Designing a minibinder for a Virgibacillus acetyltransferase

We start with a 70-residue minibinder that lays its third helix along an acetyltransferase (GNAT) domain-containing protein from Virgibacillus. Structures and changes in binding all come from computer prediction, with nothing measured at the bench.

Target sequence: MYKLREVKYEDYEAINLLTNNKENTHLHDDVSYMEQAFFDRMLVDESIRWYAVEKDAHIRAFVLFQLDVSTKEIHIDRFTIDAAYKNKGLNEHLYSKVERLAERKSFTKMRTEISTTELDVYDFFESKGWIKAENGSYVLTMKK

Starting binder: SVVSLNGFLVAGKYVEMAMDLPVEDPEAMARVEAAWASGDKEAIREAIQEFQRRRPKLRLEQFEKELAAQ

Binder I48, on that third helix, nestles among target Y9, D40, L43 and V44. Farther along, binder Q52 hydrogen-bonds to the target's backbone, and binder R55 and R59 pair with target E6 and E46. The second helix rests on target R41 and V44, while the first presents E16 and D20 to a basic patch formed by target K97, R100 and R104.

Each trial mutates the parent sequence, meaning the best binder so far. Residues are the binder's unless marked as the target's.

Trial 1. We begin with L21→F + I44→L + Q52→P. Loop residue L21 lies against target K105 and makes a backbone hydrogen bond with target R49, I44 grazes target D40, and Q52 bonds to the backbone of target V7 and Y9. In this variant, predicted recognition of the target is far poorer. No reliable pose emerges. Proline cannot make glutamine's side-chain hydrogen bonds and tends to break helices, making it a plausible culprit.

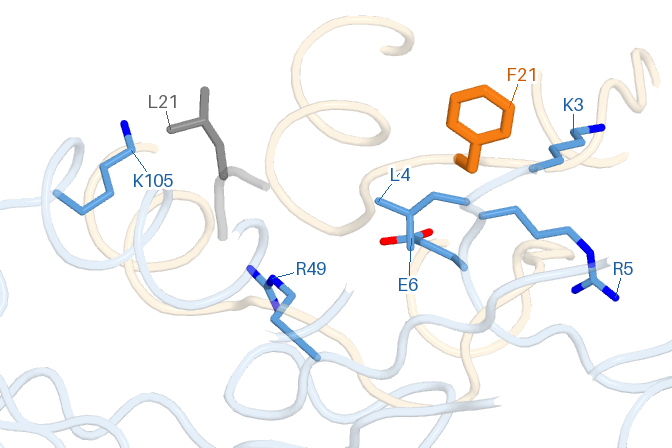
L21→F overlaid on the parent's pose near target E6, R49 and K105, with the old side chain gray, the new one orange and target residues blue. These views use one predicted model apiece and draw its polar contacts as dashes; the text goes by what most predictions agree on, which may be fewer bonds.

Trial 2. Next comes M19→N + Q52→W + R55→Y. M19 brushes target E6 and Y51, Q52 holds the target's backbone, and R55 forms salt bridges with target E6 and E46. Should these mutations be adopted, the target is expected to be held much more weakly. The binder finds no dependable placement, perhaps because bulky aromatics suit this polar patch poorly.

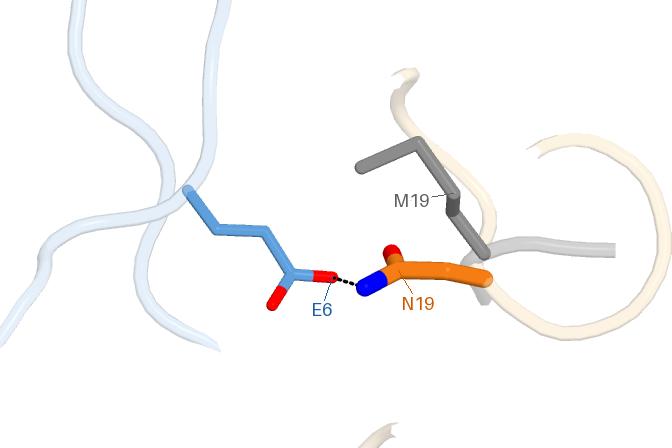
M19→N beside target E6.

Trial 3. V32→D + W36→A alters the second helix, where V32 skims target V44 and W36 covers target R41 and V44. The pair leaves the design a much weaker predicted binder. Its pose becomes uncertain. Removing a large ring while placing a charge beside the target's valine probably spoils a hydrophobic contact.

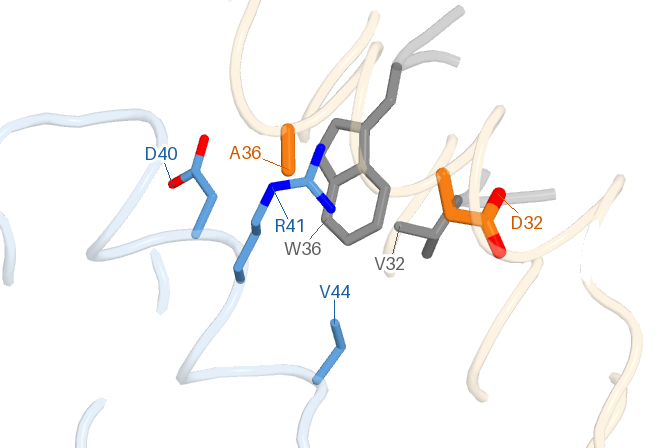
V32→D + W36→A overlaid on the parent's pose, with target D40, R41 and V44.

Trial 4. Now consider D20→N + F51→M + R59→E. D20 pairs with target K97 and R104, F51 rests on target V44, and R59 pairs with target E6 and E46. What this variant does to modelled binding is reduce it sharply. No convincing complex forms. A likely reason is charge: asparagine gives up the attraction to the basic patch, and glutamate would face the target's acids.

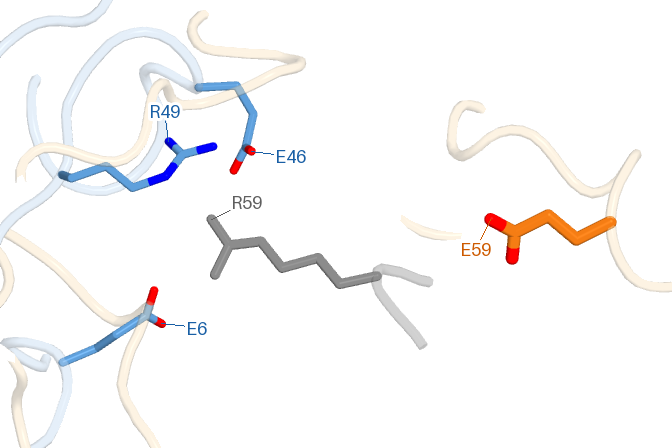
R59→E overlaid on the parent's pose, with target E6, E46 and R49.

Trial 5. In M17→G + D20→S + Q52→E, we replace a light touch on target R104, the aspartate at the basic patch, and the glutamine at the target's backbone. Following these mutations, the binder is predicted to bind more weakly. It adopts a different pose, with G17 and S20 making no lasting contact. E52 still bonds to the backbone of target Y9 but sits near target E10, so repulsion may compound the lost salt bridges.

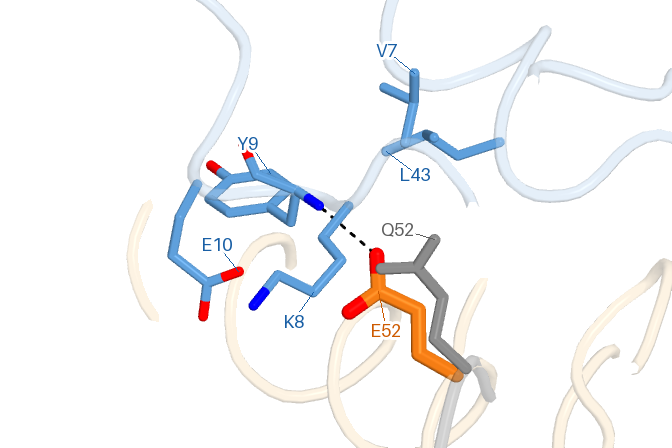
Q52→E with target V7, K8, Y9 and E10.

Trial 6. We turn to L5→E + A11→E + W36→M. Neither L5 nor A11 steadily touches the target, while W36 lies on target R41 and V44. This combination is expected to raise affinity, and it becomes the parent sequence. M36 settles against target D40 and R41, and E33 gains a salt bridge to target R41. The slimmer methionine may make room for that pairing. The new glutamates make little or no contact, though we cannot rule out their contribution.

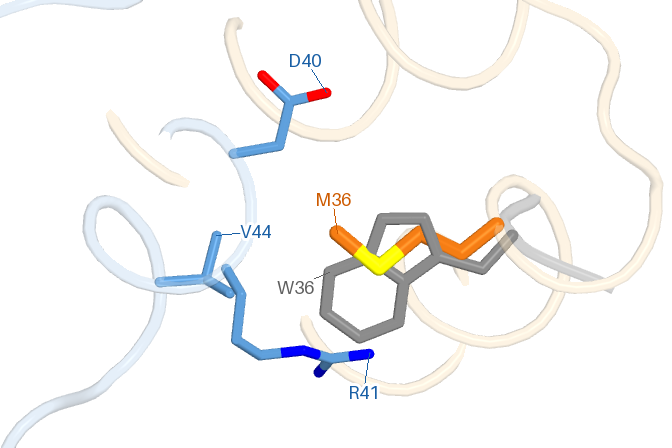
W36→M with target D40, R41 and V44.

Trial 7. On this new parent we try S4→E + M36→F + L67→K. S4 pairs backbone to backbone with target Y2, M36 contacts target D40 and R41, and L67 has no steady partner. In this variant, predicted recognition is essentially intact, and we keep the parent. E4 extends the backbone pairing to target L4, F36 takes over methionine's contacts, and D20 loses its bridge to target K97. Position 36 seems to accept either hydrophobic side chain.

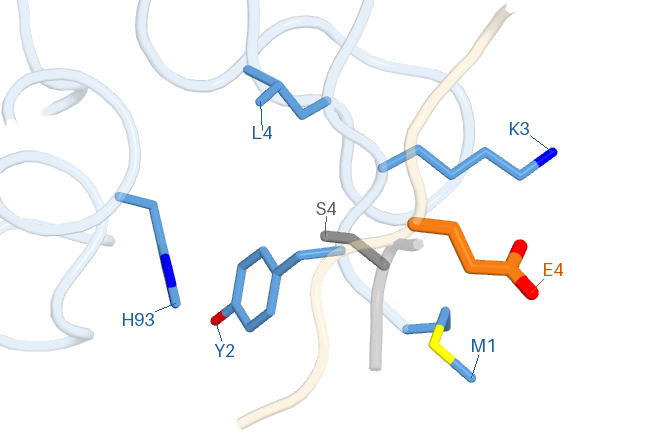
S4→E with target Y2, L4 and H93.

Trial 8. K41→R + R45→K + F63→T falls entirely on the third helix. K41 grazes target Y9, R45 leans on it, and F63 makes no regular target contact. Should we adopt these mutations, the target is predicted to be held more weakly. Both basic replacements stay near target Y9, yet D20 loses contact with target Y51, K97 and L101. Shrinking F63 might disturb the binder's own packing, but the local contacts offer no clear explanation.

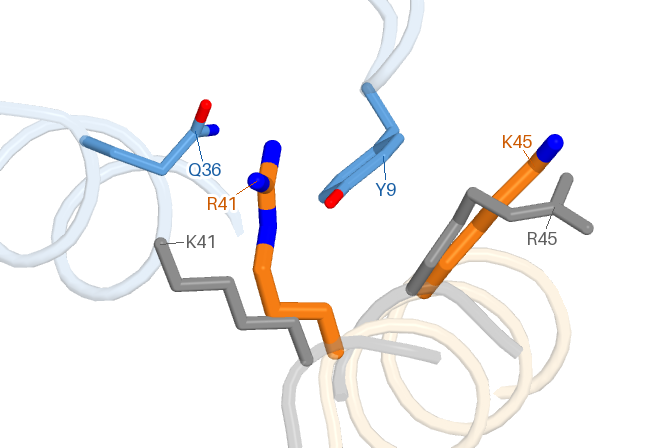
K41→R + R45→K with target Y9 and Q36.

Trial 9. With R45→Y + R59→Y + F63→W, we replace the arginine on target Y9, the arginine paired with target E6 and E46, and a phenylalanine without a target partner. This leaves a far weaker binder in the prediction. Y45 still rests on target Y9, but Y59 manages only a hydrogen bond to target E6, and E16 lets go of target K97. The missing salt bridges probably contribute.

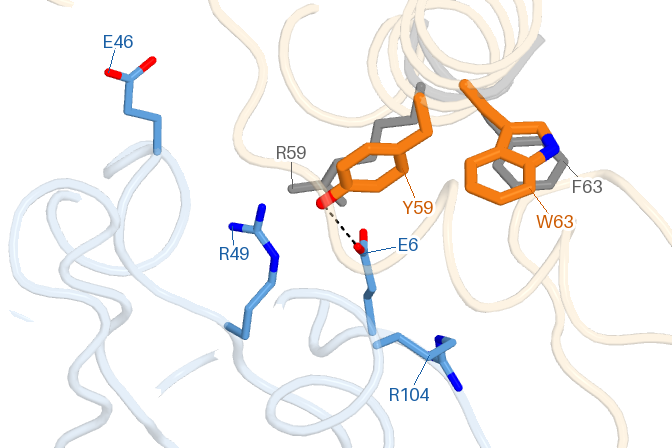
R59→Y + F63→W with target E6, E46, R49 and R104.

Trial 10. Next is I48→L + R59→F + F63→W. I48 sits among target Y9, D40, L43 and V44, R59 meets the target's acids, and F63 has no steady contact. The modelled effect on binding is a steep reduction. L48 no longer reaches target L43 or V44, and F59 loses its grip altogether. Isoleucine's branching may fit better, although this trial and the previous one both remove R59 and add W63, so blame is hard to assign.

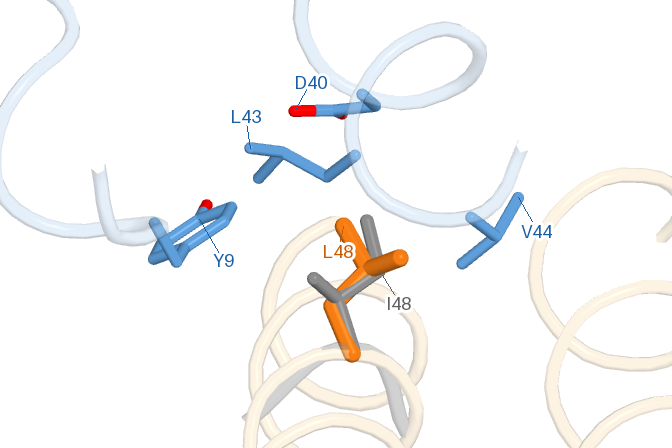
I48→L with target Y9, D40, L43 and V44.

Trial 11. Now take P22→D + K65→R. P22, in the loop after the first helix, lightly touches target E46 and R49, while K65 has no regular partner. Following these mutations, the binder is predicted to bind more strongly, and this becomes the parent sequence. D22 forms salt bridges with target R49 and K105, and G7 and F8 gain contacts with target Y2. Since R65 stays clear of the target, the aspartate's charge is the likelier cause, even with some contacts lost elsewhere.

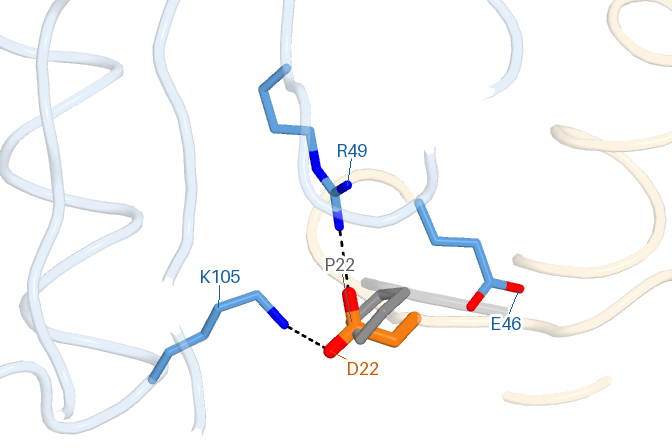
P22→D with target E46, R49 and K105.

Trial 12. G7→Y + F8→Q + L9→W changes the binder's second strand and the loop before it. G7 and L9 pair with the backbone of target Y2, and F8 lies on target Y2, L90 and H93. These mutations are expected to leave affinity about the same, so the parent stays. None of the replacements holds a steady target contact, which suggests that this edge of the interface contributes little.

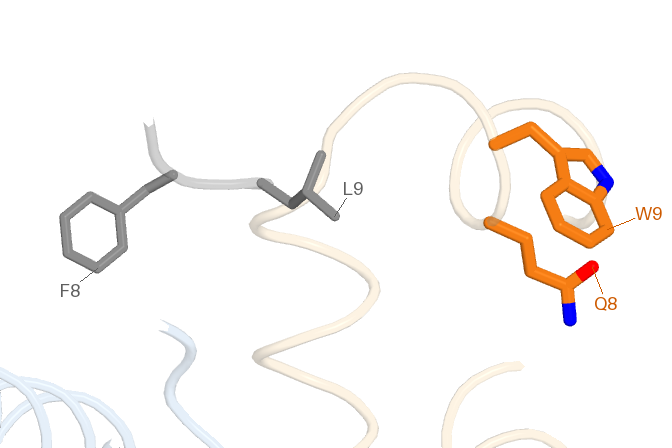
F8→Q + L9→W with the old binder overlaid on the new pose and no target residue near enough to draw.

Trial 13. We move to S4→I + M17→L + D22→K. In this parent, S4 has no stable contact, M17 rests on target R104, and D22 pairs with target R49 and K105. Predicted recognition in the variant is poorer. The pose shifts, I4 meets target H93, and L17 only skims target R104. K22 lies against target E46 with the salt bridges gone, as we might expect from reversing a charge beside basic residues.

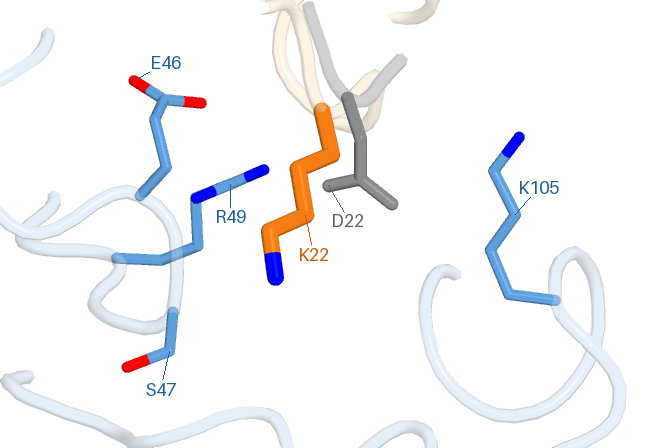
D22→K with target E46, S47, R49 and K105.

Trial 14. In V23→Y + Q52→L, the loop valine brushes target E46 and the glutamine bonds to the backbone of target V7 and Y9. Should the pair be adopted, the target is expected to be held far more weakly. Y23 remains a marginal contact. L52 lies against target K8 and Y9, but its side chain cannot hydrogen-bond. Every variant replacing Q52 has lost ground, suggesting that its amide matters.

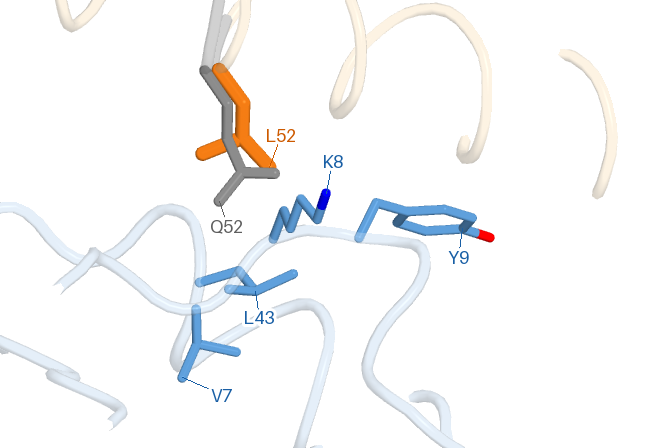
Q52→L with target V7, K8, Y9 and L43.

Trial 15. G7→I + D22→Y + M36→E replaces the glycine bonded to target Y2, the aspartate between target R49 and K105, and the methionine on target D40 and R41. The set leaves a weaker predicted binder. The pose moves, and I7 and E36 make no lasting contact. Y22 spreads over target E46, S47, L67 and V69, but this extra packing apparently cannot offset losing both the salt bridges and the hydrophobic contact at 36.

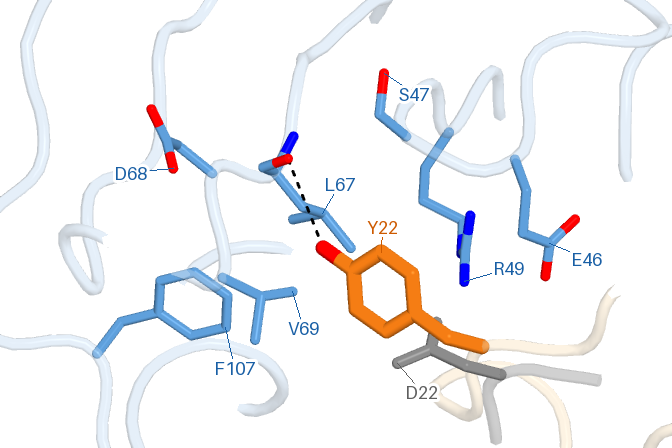
D22→Y with target E46, S47, R49, L67 and V69.

Trial 16. Consider E16→D + E24→D + F51→W. E16 pairs with target K97, R100 and R104, E24 has no steady partner, and F51 sits on target V44. What this variant does to computed binding is essentially nothing, and we retain the parent. D16 preserves the salt bridges, W51 covers target L43 and V44, and D24 comes near the like-charged target E46. Keeping an acid at 16 and an aromatic at 51 seems sufficient.

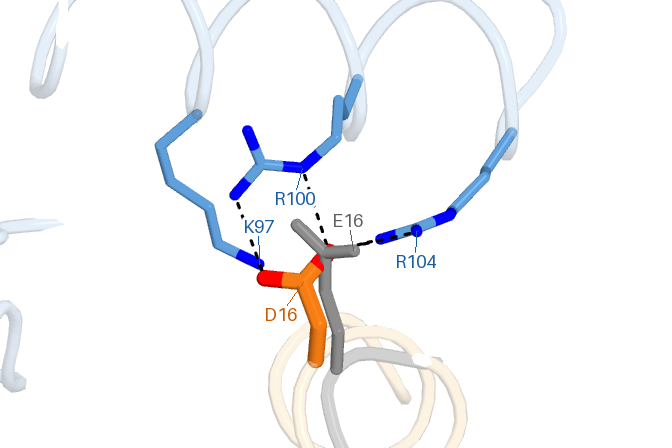
E16→D with target K97, R100 and R104.

Trial 17. Here we make R45→T + Q49→T + R59→Q. R45 leans on target Y9, Q49 hydrogen-bonds to target E10, and R59 pairs with target E6. Following these mutations, the binder is predicted to bind more weakly. T45 gains a hydrogen bond to target Y9, but T49 no longer reaches target E10, and Q59 merely grazes target E6. Shorter, neutral side chains probably serve these target acids less well.

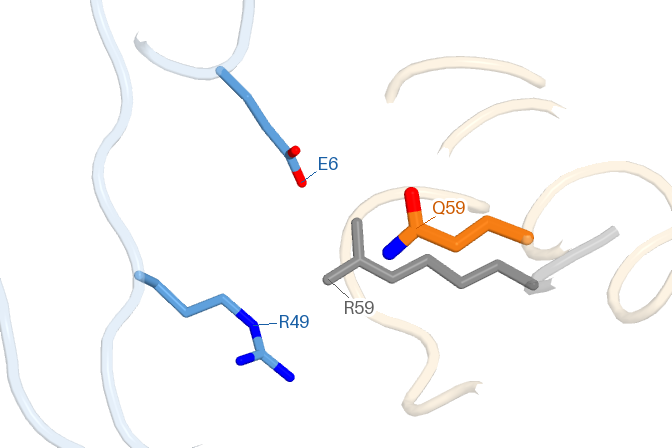
R59→Q with target E6 and R49.

The best design is the one from trial 11, carrying L5→E + A11→E + W36→M + P22→D + K65→R. It is predicted to bind far better than the starting design, and its modelled interface is confident.

Final binder: SVVSENGFLVEGKYVEMAMDLDVEDPEAMARVEAAMASGDKEAIREAIQEFQRRRPKLRLEQFERELAAQ

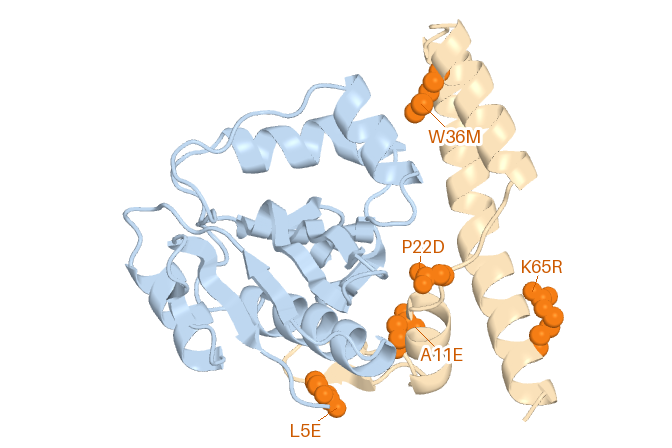
The final complex, with the target pale blue, the binder pale orange and side chains that differ from the start as orange spheres.

So what does this target want? Because the mutations came in groups, every lesson about a single position is an inference. The predictions favor acids at binder positions 16, 20 and 22, facing target R49, K97, R100, R104 and K105, with either glutamate or aspartate at 16. They favor hydrophobic cover around target V44: isoleucine at 48, an aromatic at 51, and methionine or phenylalanine at 36, beside the bridge from E33 to target R41. Along the third helix, they favor glutamine at 52 for the target's backbone and arginine at 59 for target E6, with thinner evidence for keeping Q49 and R55.

Binder positions 7 to 9 appear forgiving. The predictions argue against removing the acids at 20 and 22, putting charge at 32 or 36, and trading Q52 or R59 for hydrophobic side chains, even ones that still touch the target.